Interviewer: The target is a bacterial cupin domain-containing protein: MRKRVAVFRELQSSTMPLIDAARPEFQRELLSIIGQGVAEDGAIVPPITDVEGFHLSIVRVEPGKGSALHKHRTVEVFMPLNGRFSVQWGDQGEHEIFLDQYDVISLPVGVLRGFRNESSGQALLLVIIGGDDPGNVEWTDEVMDAARRQGFGLDERGKITARSLSEGG

The starting design is a 76-residue minibinder: MREAMREREEKVMRVFRRRLEGYREDPDLFLKNSGAQINRYAYYYARLQGDPAAARRRVEELAREALAEFKERLRR

How does it sit?

Designer: Two helices make the contacts. The first lies against the target's strand residues Glu96 and Phe98 and loop residue Glu118. The second reaches several target loops, Arg116, and the helical Glu142 and Asp145. All structures and binding effects here are computed, with no experimental test. Each round modifies the best design so far, the template.

Interviewer: Round one changes the binder's Arg19 to Lys, Asn39 to Phe and Tyr44 to His. What happens?

Designer: Arg19 forms salt bridges with target Glu96 and Glu118, Asn39 hydrogen-bonds to target Glu25, and Tyr44 rests on target Gln92. The calculation disfavors the trio, so the template stays. No reliable pose emerges, and no single replacement can be blamed.

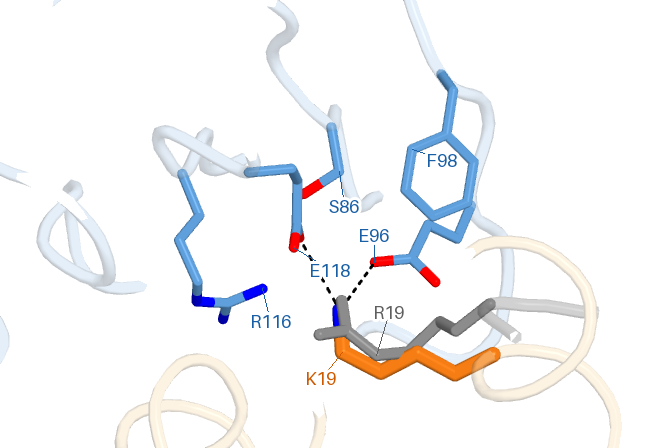
Arg19 to Lys near Glu96, Arg116 and Glu118, with the old side chain gray, the new one orange and target residues blue. Throughout, dashed lines are the polar contacts of just the one model drawn; the text goes by what most predictions agree on, which may be fewer bonds.

Interviewer: What about Arg18 to Asn?

Designer: Arg18 only grazes target Glu96. This replacement is favored and enters the template. Asn18 hydrogen-bonds to that glutamate's backbone, while binder Val15 and Tyr41 gain contacts and a few others fade. A short amide probably suits the exposed strand backbone better than a long, flexible arginine.

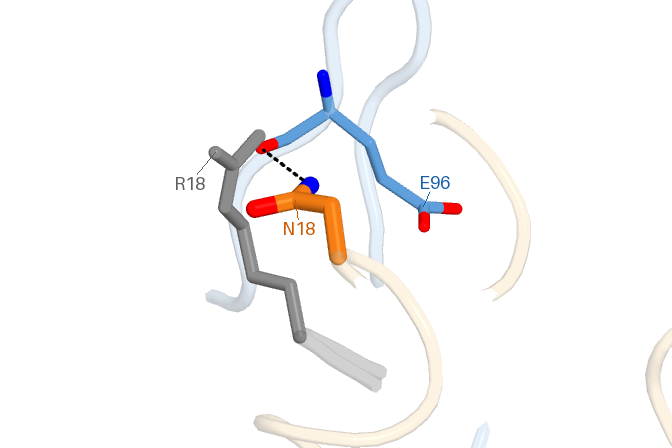
Arg18 to Asn beside target Glu96.

Interviewer: And Arg8 to Glu with Asn18 to Gln?

Designer: Arg8 brushes target Gln92, and Asn18 holds its new backbone bond. The pair is strongly disfavored, with no dependable pose. Glutamine may be too long for that bond, or the added negative charge may suit this acidic surface poorly.

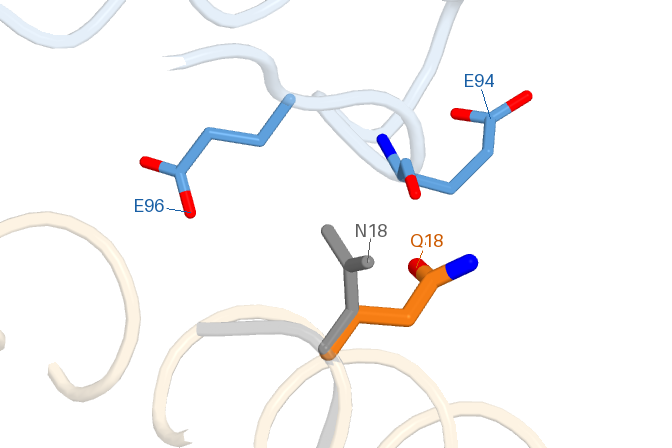
Asn18 to Gln near target Glu94 and Glu96.

Interviewer: How do Gly22 to Tyr and Tyr41 to Phe fare?

Designer: Gly22's backbone bonds to target Arg84, while Tyr41 lies against target Gln92 and bonds to its backbone. The calculation is essentially indifferent, so neither is kept. Tyr22 retains the backbone bond and adds packing on target Phe98, but Phe41, lacking a hydroxyl, loses its bond. Gain and loss may cancel.

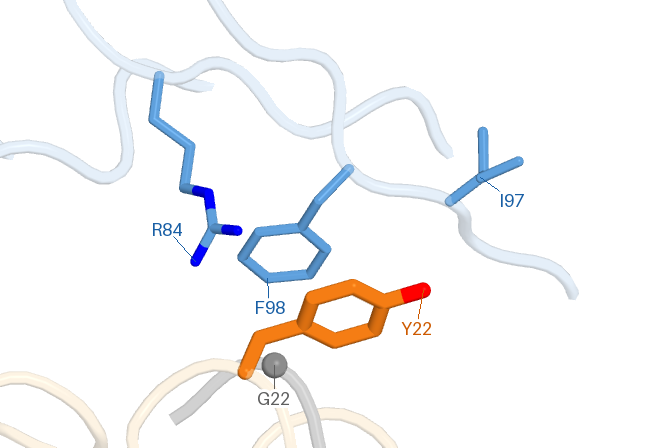
Gly22 to Tyr near target Arg84, Ile97 and Phe98.

Interviewer: Next come Tyr23 to Arg and Tyr41 to Trp.

Designer: Tyr23 packs against target Phe98 and Glu118 and hydrogen-bonds to the latter; Tyr41 still holds target Gln92. These replacements are heavily disfavored, and the model cannot place the binder with confidence. Losing the ring against Phe98 could matter, as could tryptophan's bulk.

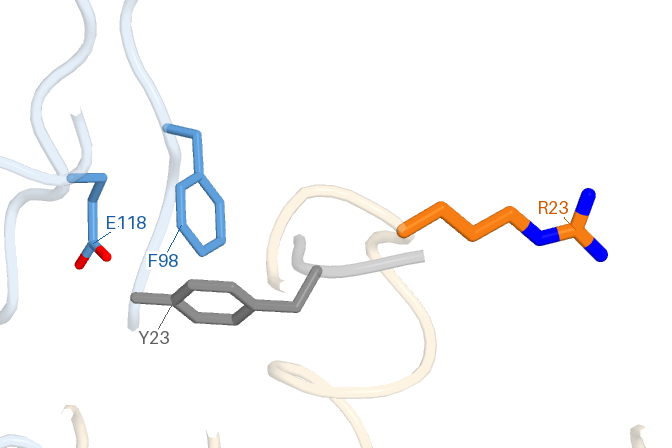
Tyr23 to Arg beside target Phe98 and Glu118.

Interviewer: What of Leu29 to Arg and Asn33 to Met?

Designer: Leu29 now has no steady contact, and Asn33 bonds to target Glu118. The calculation strongly favors the pair, and both join the template. Arg29 bonds to the backbone of target Glu118 and Ser119 and rests on Ser120. Met33 packs against target Pro63, Gly64 and Glu118. Arginine can reach backbone oxygens and flexible methionine can mold to loops, so either or both may account for the gain.

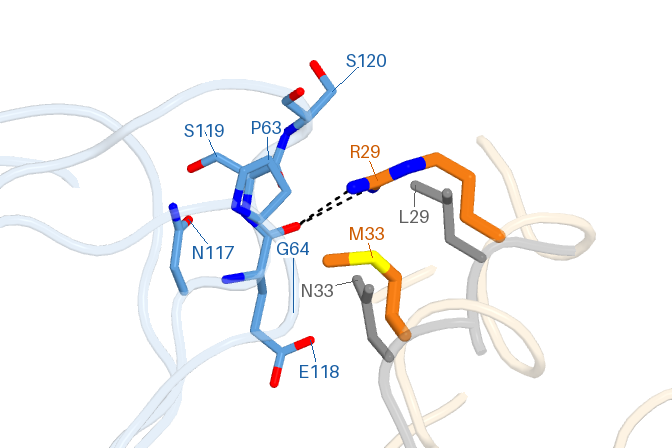
Leu29 to Arg and Asn33 to Met near target Pro63, Gly64 and Glu118 through Ser120.

Interviewer: Then Arg19 to Asn, Gly22 to Ser and Ala36 to Pro?

Designer: Arg19 has its salt bridges, Gly22 its bond to target Arg84, and Ala36 sits on target Phe26. This set is sharply disfavored and yields no trustworthy pose. Asparagine cannot form salt bridges, and proline tends to disrupt a helix, so there are several suspects.

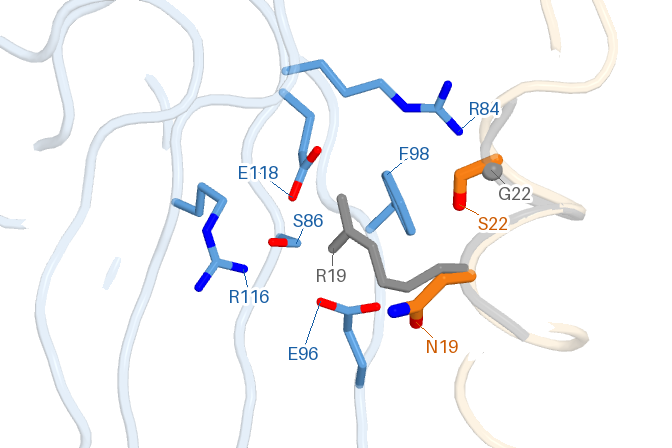
Arg19 to Asn and Gly22 to Ser, laid onto the template's pose near target Arg84, Glu96 and Glu118.

Interviewer: How about Asn18 to Gln with Met33 to Leu?

Designer: Asn18 bonds to target Glu96's backbone, and Met33 covers the patch around target Pro63. The calculation strongly disfavors this pair, leaving the pose uncertain. Branched leucine may fit less well, but Gln18 also appeared in an earlier setback and could be responsible.

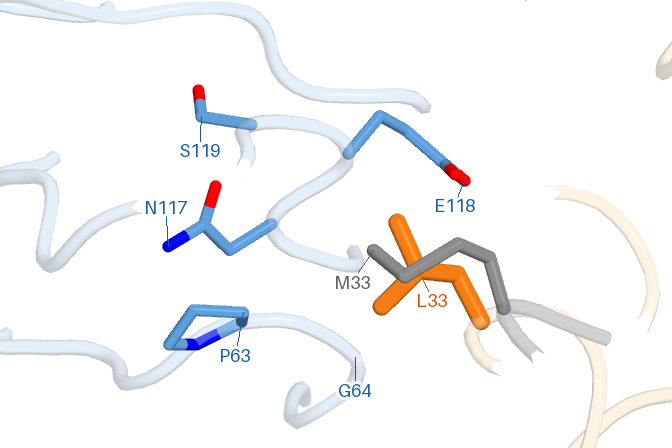
Met33 to Leu near target Pro63, Gly64 and Glu118.

Interviewer: Take Tyr23 to Val, Asn39 to Lys and Tyr43 to Asn.

Designer: Tyr23 engages target Phe98 and Glu118, and Asn39 bonds to target Glu25. Tyr43 packs on target Glu142 and bonds to Asp145. The combination is disfavored by a wide margin. Val23 keeps only Phe98, Asn43 scarcely reaches Glu142, and Lys39 puts positive charge near the target's Arg23. Lost hydrogen bonds, thinner packing and repulsion probably add up.

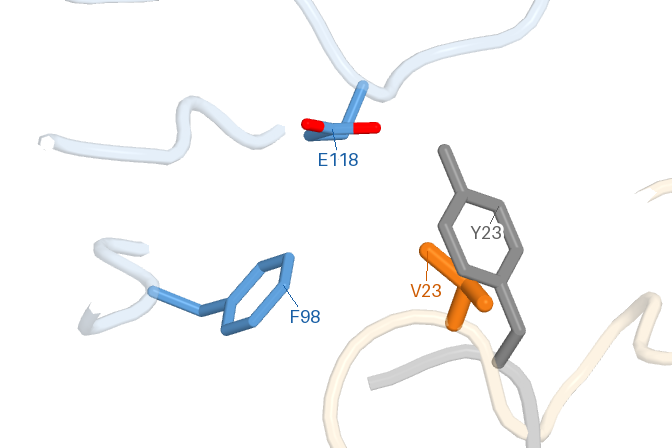
Tyr23 to Val beside target Phe98 and Glu118.

Interviewer: What does Arg19 to Asn do alone?

Designer: Arg19 packs on target Glu96 and pairs with it and Glu118, despite the target's Arg116 nearby. Even alone, the replacement is strongly disfavored, and no convincing pose remains. This suggests that a long, positive side chain spanning both glutamates anchors the binder.

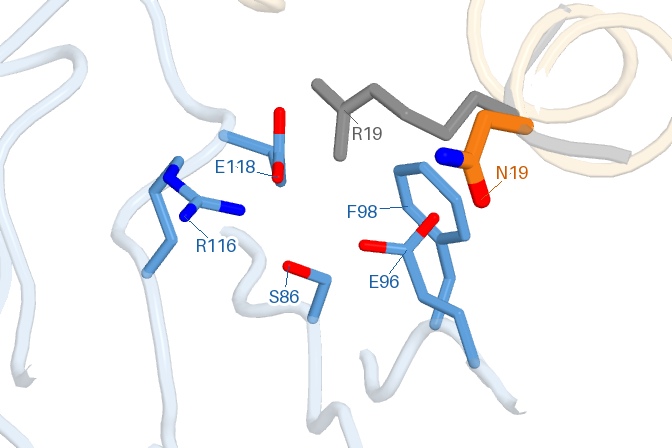
Arg19 to Asn, laid onto the template's pose near target Glu96, Arg116 and Glu118.

Interviewer: And Tyr43 to His with Tyr44 to Ser?

Designer: Tyr43 contacts target Glu142 and Asp145, while Tyr44 packs on target Gln92 and bonds to Asp91's backbone. The calculation disfavors the pair. His43 keeps the packing but loses the Asp145 bond, and Ser44 has no lasting contact. The smaller side chains seem to lack the reach.

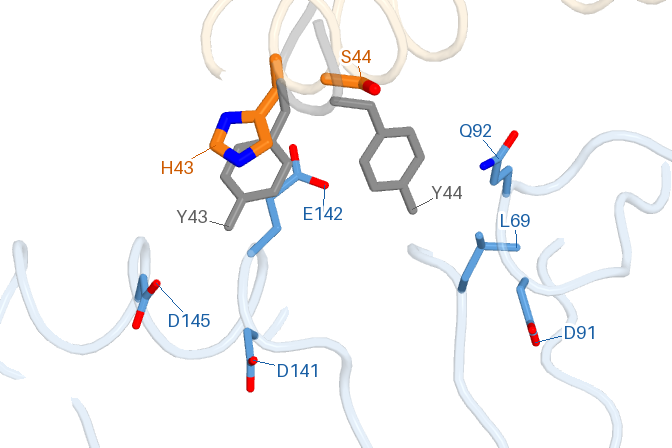
Tyr43 to His and Tyr44 to Ser near target Asp91, Gln92, Glu142 and Asp145.

Interviewer: What about Arg29 to Phe?

Designer: Arg29 bonds to the backbone of target Glu118 and Ser119 and touches Ser120. Phenylalanine is heavily disfavored. It still rests on Ser120, but the bonds vanish, as does binder Ala36's packing on target Phe26. A rigid, nonpolar ring may sit awkwardly against this polar loop.

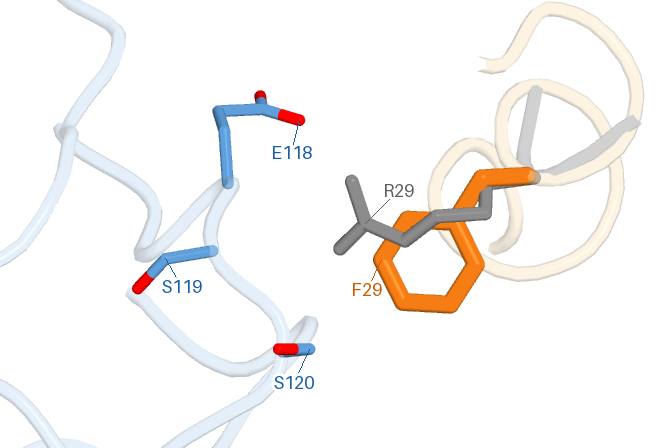
Arg29 to Phe beside target Glu118, Ser119 and Ser120.

Interviewer: How do Lys11 to Met and Glu21 to Gln compare?

Designer: Lys11 bonds to target Gln92 and lies along Glu94; Glu21 has no steady partner. The calculation sees little difference, and the template stands. Met11 packs on both target residues, perhaps compensating for the lost bond, while Gln21 stays uninvolved.

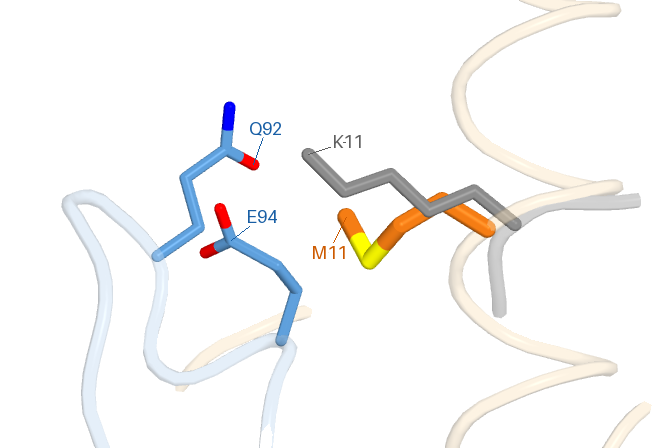
Lys11 to Met near target Gln92 and Glu94.

Interviewer: Now Arg19 to Lys, Arg40 to Val and Tyr44 to Glu?

Designer: Arg19 bridges the two target glutamates, Arg40 packs on target Leu69 and Glu142, and Tyr44 contacts target Asp91 and Gln92. The trio is strongly disfavored, without a reliable pose. Lysine keeps the charge but lacks arginine's broad bonding tip, valine is short, and glutamate could repel Asp91. Any of these might contribute.

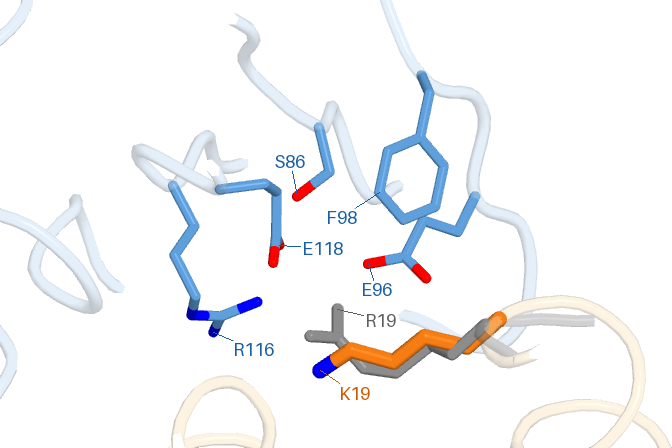
Arg19 to Lys, laid onto the template's pose near target Glu96, Arg116 and Glu118.

Interviewer: And Arg40 to Ala with Tyr41 to Phe?

Designer: Arg40 packs on target Leu69 and Glu142, though close to the like-charged Arg116, and Tyr41 holds target Gln92. The calculation weighs heavily against the pair and finds no secure placement. Since Phe41 was tolerated earlier, losing Arg40's long side chain is the likelier cause.

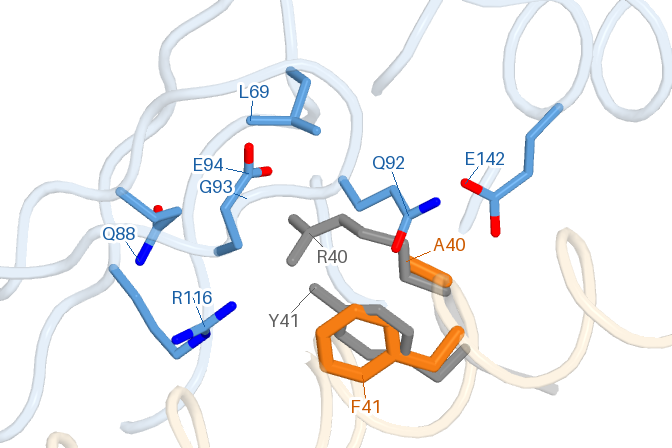
Arg40 to Ala and Tyr41 to Phe near target Leu69, Gln92, Arg116 and Glu142.

Interviewer: What follows from Arg29 to Glu and Tyr44 to Leu?

Designer: Arg29 bonds to the target's Glu118 loop, and Tyr44 contacts target Asp91 and Gln92. The pair is neither favored nor disfavored, and is not kept. Glu29 has no steady contact, while Leu44 still packs on Gln92. Arg29's bonds therefore look dispensable here, and the contacts do not fully explain why phenylalanine fared so much worse.

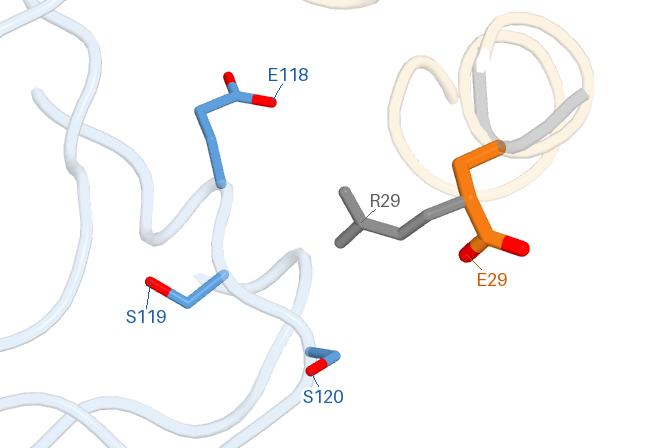
Arg29 to Glu near target Glu118, Ser119 and Ser120.

Interviewer: Consider Arg8 to Gln, Gln37 to Ser and Tyr41 to Phe.

Designer: Arg8 has no steady contact, Gln37 bonds to target Glu96, and Tyr41 bonds to target Gln92's backbone. The calculation favors this set, which becomes the template. Gln8 bonds to Gln92 as binder Lys11 lets go, Ser37 bonds to target Arg116, and Phe41 only skims target Gln92 and Gly93. The new polar pairings may outweigh the losses, though none is isolated.

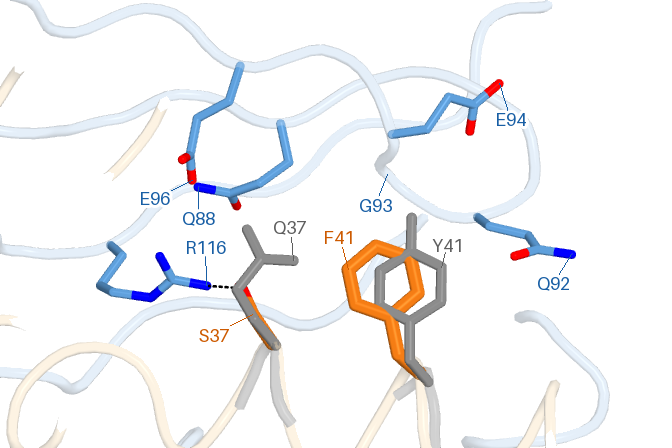
Gln37 to Ser and Tyr41 to Phe near target Gln92, Gly93, Glu96 and Arg116.

Interviewer: Which design comes out best?

Designer: That one, strongly favored over the start and with a confidently predicted interface. It carries Arg8 to Gln, Arg18 to Asn, Leu29 to Arg, Asn33 to Met, Gln37 to Ser and Tyr41 to Phe: MREAMREQEEKVMRVFRNRLEGYREDPDRFLKMSGASINRFAYYYARLQGDPAAARRRVEELAREALAEFKERLRR

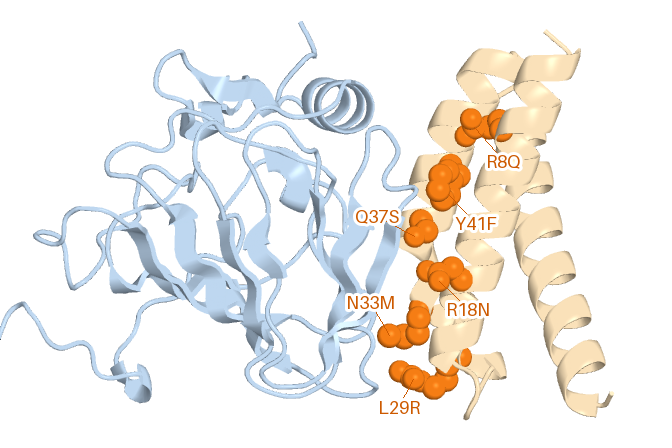
The final complex, with the target pale blue, the binder pale orange and side chains that differ from the start as orange spheres.

Interviewer: So what does this target want from a binder?

Designer: The predictions most clearly favor Arg19 between target Glu96 and Glu118, and Asn18 at Glu96's backbone. Evidence from combined replacements supports Met33 against target Pro63 and Gly64, a long Arg40 over Leu69 and Glu142, and tyrosines at binder positions 23 and 43 that both pack and hydrogen-bond. Neutral polar residues at 8, 37 and 39 appear to suit target Gln92, Arg116 and Glu25. Position 44 seems to need enough bulk to reach Gln92, and arginine suits 29 without appearing essential.

The predictions argue against a short, neutral residue at 19 and phenylalanine at 29. Less certainly, they discourage lengthening Asn18, shrinking 23, 40 or 43, putting proline at 36, and placing positive charge at 39 beside the target's Arg23.